Engineer: Which surface of the target does this binder cover?

Analyst: The target is a DUF3368 domain-containing protein, and the 73-residue minibinder lies across several of its helices and loops. That surface mixes hydrophobic and aromatic side chains with acidic groups and exposed backbone. Every structure here is a computational estimate, as is every rise or fall in binding; nothing is measured.

Engineer: The target sequence is: MYVFDATPLIYLATVDRLGMLTEFEDDRLVPERVYDEVVTVGLDAGHADARRVERAVEDDVLTVATVERTASFERLAANDSLSEADAAVLALAAARDGTGVMDEQYGRDVAAAEGIETRGTAYLVLRSLKRDAITAEEARETIDAMVDAGWYCAPDLYAKLLRRIEDLA

The starting binder, our first working design, is: QRKPSAYEIQRAAFAYFKELLDRYPELRGPEGKEEVRRRLDAFYEEKFGDARKSAVARAKHNIEFHVEREYSQ

Predicted complex (target, then binder):
């Protein structure tokens, strides 16, 4: 089970690669707060990625999930260094024994301290390649297109990603 | 009043950065890096002066990655 933060959805949608997620058997959840940030706000701003995320939910590629207001959620939401969306991702992942998909290092560090597994967007691209859902060329194109659209990818991670893509080709 | 997220600020700043380089090709030269930084700083203040400081700081950090990438050869 995967629980998505806004960044993976925005950039996979921007480069029109949300479809690769259908090759995973795992449930793919989006907290309501993340959906509101990406789709509701993004449609008002005229972002094409917002339309694509909306369509992915309509097509059951993604499922919007309610986050219960547990003591665990309230503790995470009280953390000044987490956005409300990050807190929702972590709380839902903990409640469902799932994996949070997020790129922000601080949020992933908090997750590790709470015993919550996380993966970044790059992991999903590499997993798709490893499962032959996309080619090595498509994996490289996806990474480069996301960076060109504004996705943050630390330089050492980028080099490792390109080497890993070559190894898996 | 809903304030913009770090993602909204970053998206706007990235679009502005690309527009600067397209409209003013002379900024792509080695001396243009500091001028781009100055214009980005002014952009954040003008467009997002009332935004949460943590959100602006995160957006600045992410955009600086793209500035460094552009001027690295």

In the first trial, do the binder replacements Y7F and F14W weaken or strengthen binding?

Analyst: They weaken predicted binding, so neither is kept. In the binder's first helix, Y7 rests against target I10, and F14 against target A149 and G150. The variant loses a hydroxyl and gains a larger ring, but it cannot be placed reliably on the target, so contacts cannot say which matters.

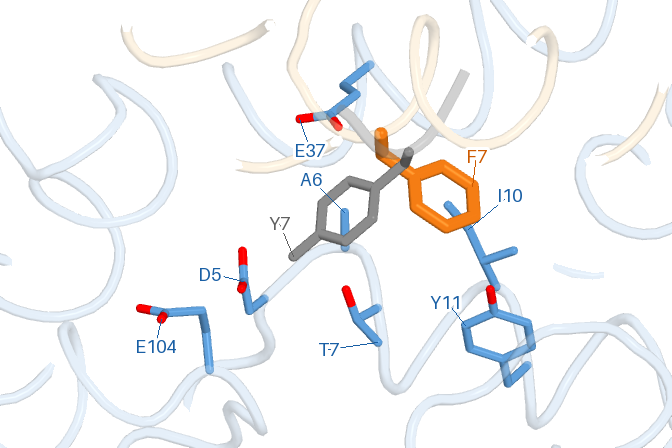
Y7F near target I10, Y11 and E37, with the old side chain gray, the new one orange and target residues blue. The close-ups each come from a single predicted structure, whose polar contacts are dashed; some don't hold up in repeat predictions, and the text doesn't count them.

Engineer: Before I put E8Q with N62E on the order sheet, does the pair hurt binding?

Analyst: No, it is predicted to help, and both enter the working design. Binder position 8 grazes target V41, and as glutamine also brushes target E37. Position 62, in the binder's third helix, stays against target Y152. Binder Y7 gains a hydrogen bond to target E37, and binder R11 now meets target I10. Removing a negative charge near that glutamate may help, though neither replacement is isolated.

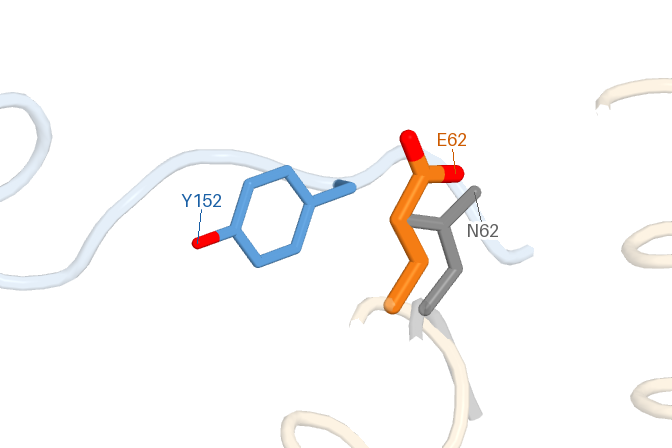
N62E beside target Y152.

Engineer: Does R52D with E62H leave binding unchanged?

Analyst: No, computed binding goes down, and the working design stands. Binder R52 reaches from a loop to hydrogen bond with the backbone of target L82, whereas the shorter aspartate finds no lasting partner. Binder H62 still touches target Y152. The lost bond is a plausible cause, but the histidine could contribute.

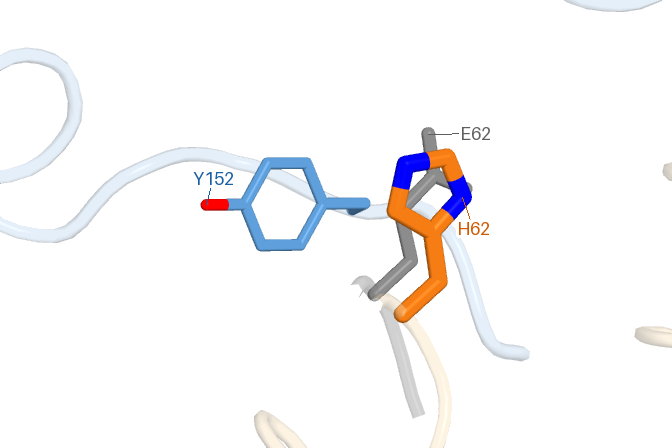
E62H beside target Y152.

Engineer: Should Q10F be considered a gain-of-binding variant?

Analyst: No, it loses a great deal of predicted binding, so Q10 stays. This binder glutamine hydrogen bonds to target Y11 and the backbone of target G150. Phenylalanine's ring cannot make those bonds, which may explain the loss, although the variant has no dependable bound structure to inspect.

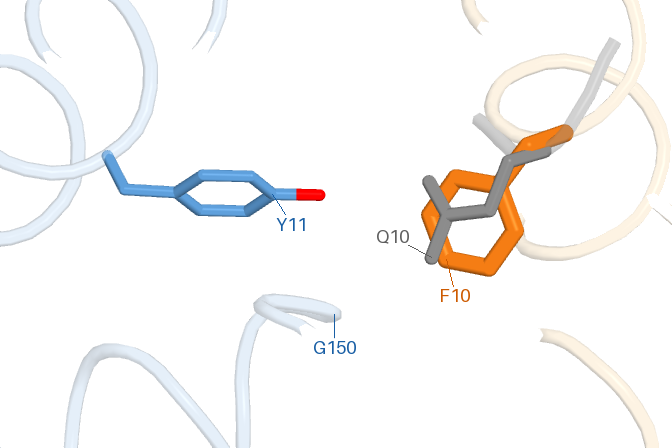
Q10F with target Y11 and G150.

Engineer: Do S5F and E62K together weaken or strengthen binding?

Analyst: They weaken it in the model, and both are dropped. Binder S5 only skims target E37, while phenylalanine lies against target E37 and S83. Binder K62 keeps target Y152 and adds a salt bridge to target E104. However, binder Q10 loses its hydrogen bond to target Y11, so the new contacts may come at a cost elsewhere.

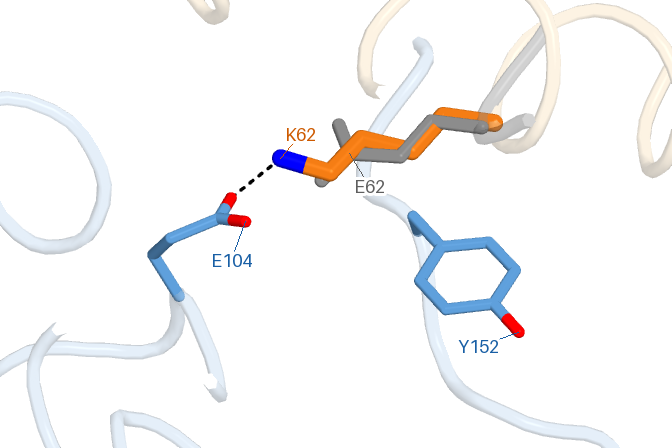
E62K with target E104 and Y152.

Engineer: Before I order Y7S with E62Q, does that hurt binding?

Analyst: Yes, predicted binding suffers, so neither carries forward. Binder Y7 lies against target A6, I10 and E37 and hydrogen bonds to the last. Serine trades all that for a hydrogen bond to target T7. Binder Q62 remains on target Y152, and binder Q8 settles against target E37. Lost packing at position 7 is a likely cause, though it is not tested alone.

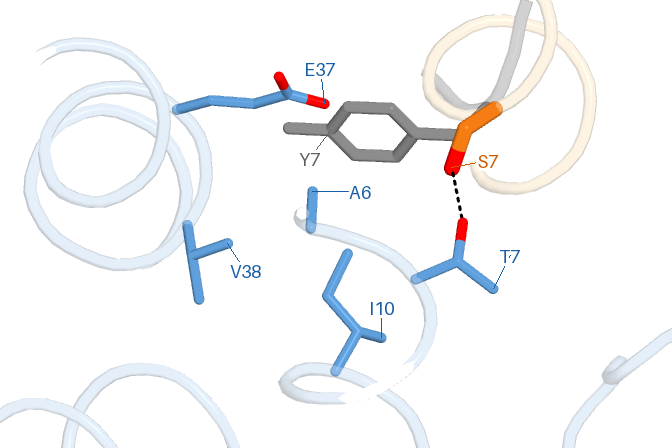
Y7S among target A6, T7, I10 and E37.

Engineer: Does Q8M leave binding unchanged?

Analyst: No, modelled binding goes up, and M8 joins the working design. Where glutamine only brushes target E37 and V41, methionine sits against E37. Its flexible, nonpolar chain may suit the carbon stem of that glutamate. A salt bridge also appears between binder R2 and target D36, so part of the benefit could be indirect.

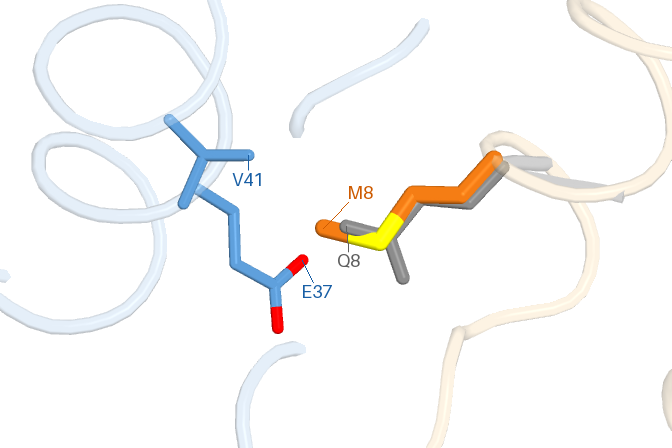
Q8M with target E37 and V41.

Engineer: Should E62K by itself be considered a gain-of-binding variant?

Analyst: No, it loses predicted binding, and the working design keeps E62. Either side chain touches target Y152, and lysine adds a salt bridge to target E104. These contacts don't explain the decline. In general, an exposed salt bridge need not repay the cost of taking its charges out of water.

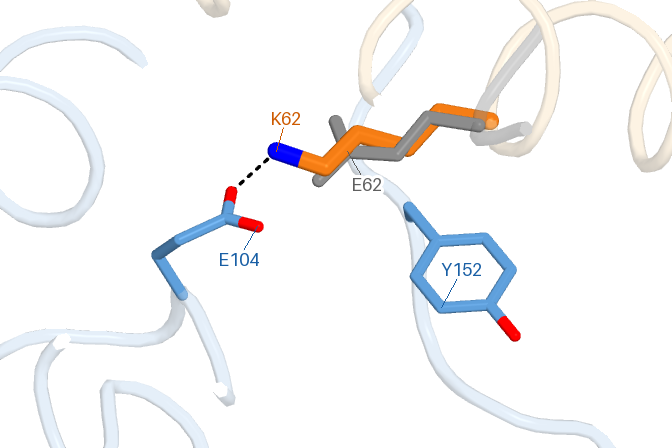
E62K near target E104 and Y152.

Engineer: Do R11H and F14L weaken or strengthen binding?

Analyst: They are predicted to weaken it greatly, and neither is retained. Binder R11 lies against target I10 and H47, hydrogen bonds to that histidine and forms a salt bridge with target D49. Binder F14 covers target A149 and G150. Histidine lacks arginine's reach and dependable charge, and leucine lacks a flat ring, but the variant's placement is too uncertain to show what is lost.

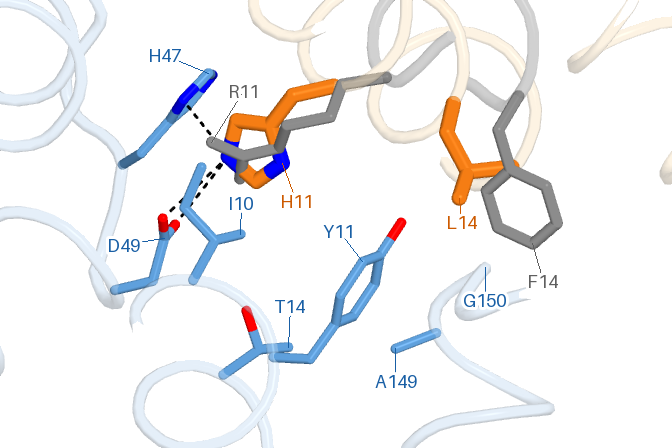
R11H and F14L with target I10, H47, D49, A149 and G150.

Engineer: Before Y7I with E62N goes on the order sheet, does it hurt binding?

Analyst: No, it is expected to help, and this becomes the working design. Binder I7 gives up tyrosine's contacts with target A6 and E37 and nestles against target I10 and Y11. Binder S5 now hydrogen bonds to target E37. Binder position 62 returns to its starting asparagine, still on target Y152, while binder H61 switches from hydrogen bonding with that tyrosine to packing against it. A branched hydrophobic side chain may suit position 7, but the credit belongs to the pair.

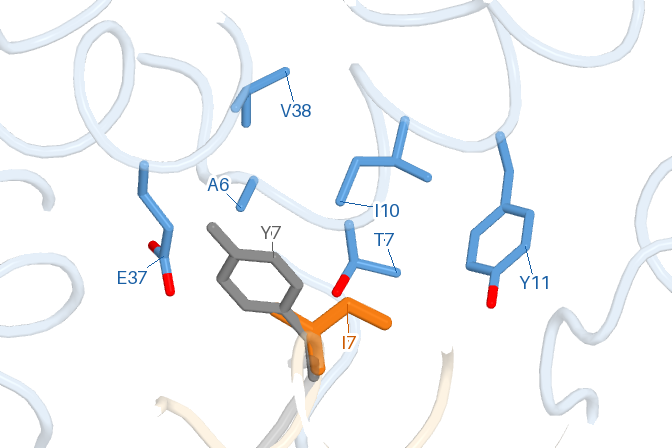
Y7I among target A6, I10, Y11 and E37.

Engineer: Does R52A with F65S leave binding unchanged?

Analyst: No, predicted binding falls, so both are set aside. Binder A52 cannot keep arginine's hydrogen bond to the backbone of target L82. Binder F65 spans target V147, Y152 and P155, whereas serine reaches only Y152, and binder H61 stops packing there. Either the lost bond or the reduced hydrophobic cover could account for the drop.

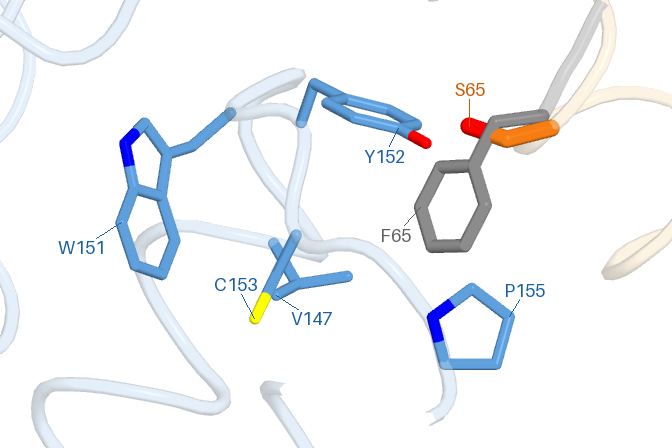
F65S with target V147, Y152 and P155.

Engineer: Should R11L with R69L be considered a gain-of-binding variant?

Analyst: No, the computed loss is large, and both arginines stay. Binder L11 keeps target I10 but loses target H47 and D49. Binder L69 gives up a salt bridge to target D148 and hardly reaches target V147. Binder R52 and R58 also lose their hydrogen bonds to the target backbone at L82 and S81. Leucine probably leaves these acidic sites without suitable partners.

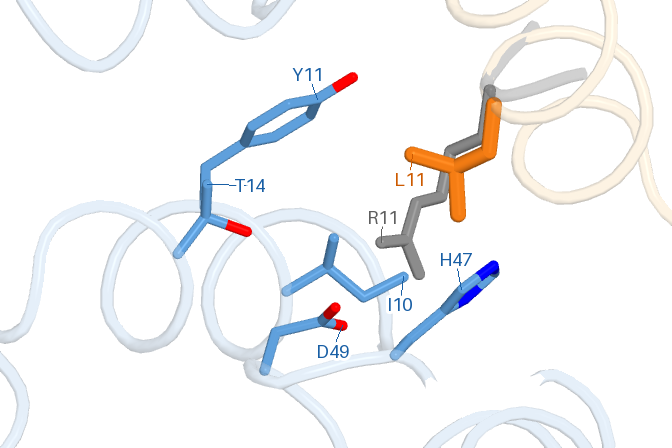
R11L with target I10, H47 and D49.

Engineer: Does R11Q alone weaken or strengthen binding?

Analyst: It weakens predicted binding and is not adopted. Glutamine still lies against target I10 and H47, but the hydrogen bond to H47 and the salt bridge to target D49 are gone. Since the packing survives, this single replacement suggests that arginine's charged tip matters in its own right.

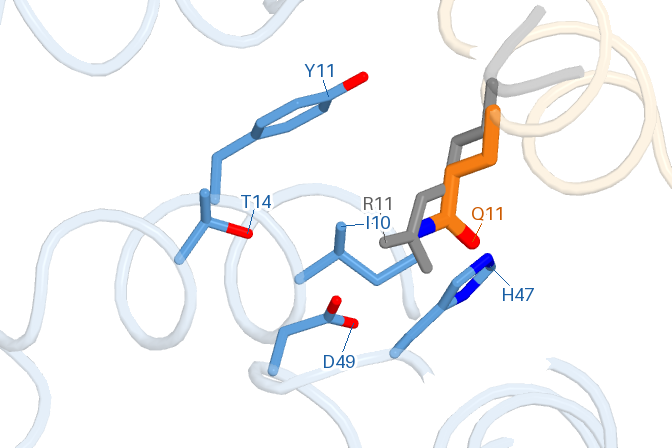
R11Q with target I10, H47 and D49.

Engineer: Before I order R11V with F65L, does the pair hurt binding?

Analyst: Yes, modelled binding suffers badly, and the working design stands. Binder V11 only grazes target I10 and Y11, with no hold on target H47 or D49. Binder L65 keeps target Y152 but loses target V147 and P155. Binder H61 and N62 come off that tyrosine as binder H66 moves onto it. Smaller side chains on both helices may disturb how the binder sits.

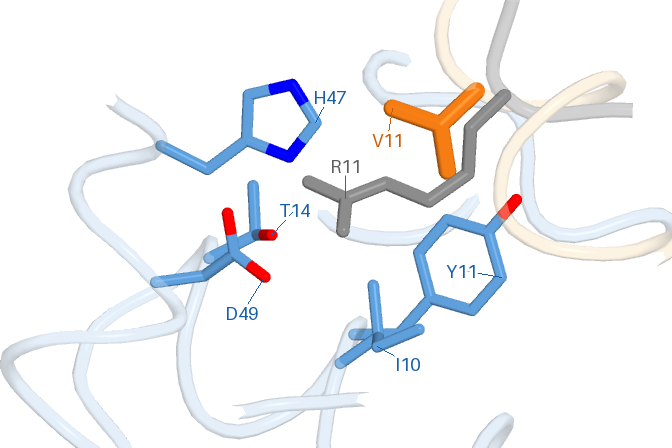
R11V with target I10, Y11, H47 and D49.

Engineer: Does F14Q with N62L leave binding unchanged?

Analyst: No, predicted binding drops sharply, so neither is kept. Binder F14 covers target D148, A149 and G150, while glutamine merely skims the latter two. Binder L62 stays on target Y152, but binder H61 leaves it, and binder F65 and H66 lose target V147. New hydrogen bonds, from the binder's S5 backbone to target E37 and from binder R52 to the target's N79 backbone, apparently do not compensate. The ring may help seat the neighboring helix, though this trial cannot separate the replacements.

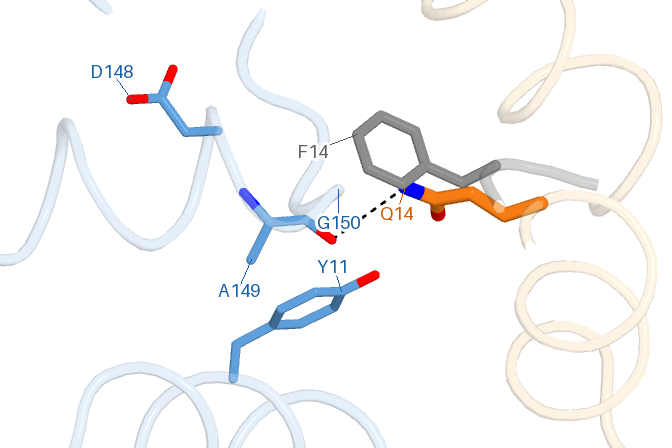
F14Q with target D148, A149 and G150.

Engineer: Which design comes out best overall?

Analyst: The one carrying Y7I and E8M relative to the start, with binder position 62 back at asparagine. It is predicted to bind far better than the starting design, and its interface is modelled with confidence. Its sequence is: QRKPSAIMIQRAAFAYFKELLDRYPELRGPEGKEEVRRRLDAFYEEKFGDARKSAVARAKHNIEFHVEREYSQ

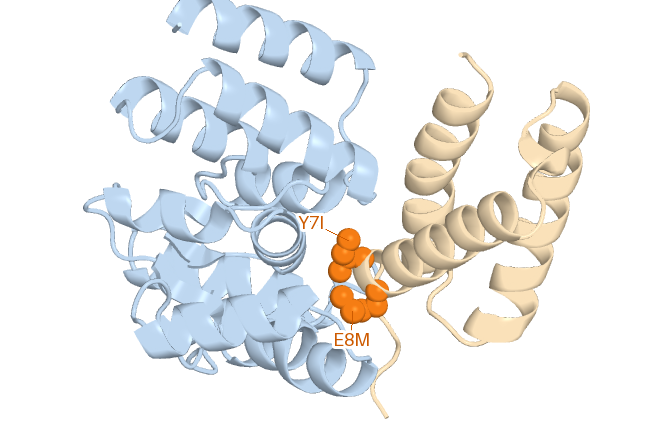
The final complex, with the target pale blue, the binder pale orange and side chains that differ from the start as orange spheres.

Engineer: What does this target want from a binder?

Analyst: On the binder's first helix, the predictions favor hydrophobic I7 against target I10 and Y11, and M8 against target E37. They also favor Q10 for hydrogen bonding to the target's G150 backbone, a long, positive R11 for target H47 and D49, and the F14 ring over target D148 to G150.

On the third helix, they favor aromatic F65 across target V147, Y152 and P155, and positive R69 beside target D148, with loop residue R52 reaching the target's L82 backbone. Binder R58, H61 and H66 also make contacts but are never replaced. The evidence for binder positions 7, 14, 52, 65 and 69 comes only from paired replacements.

The predictions argue against shortening or neutralizing binder R11, putting phenylalanine at 10, or shrinking the rings at 14 and 65. They also disfavor lysine at binder position 62, despite the salt bridge it offers.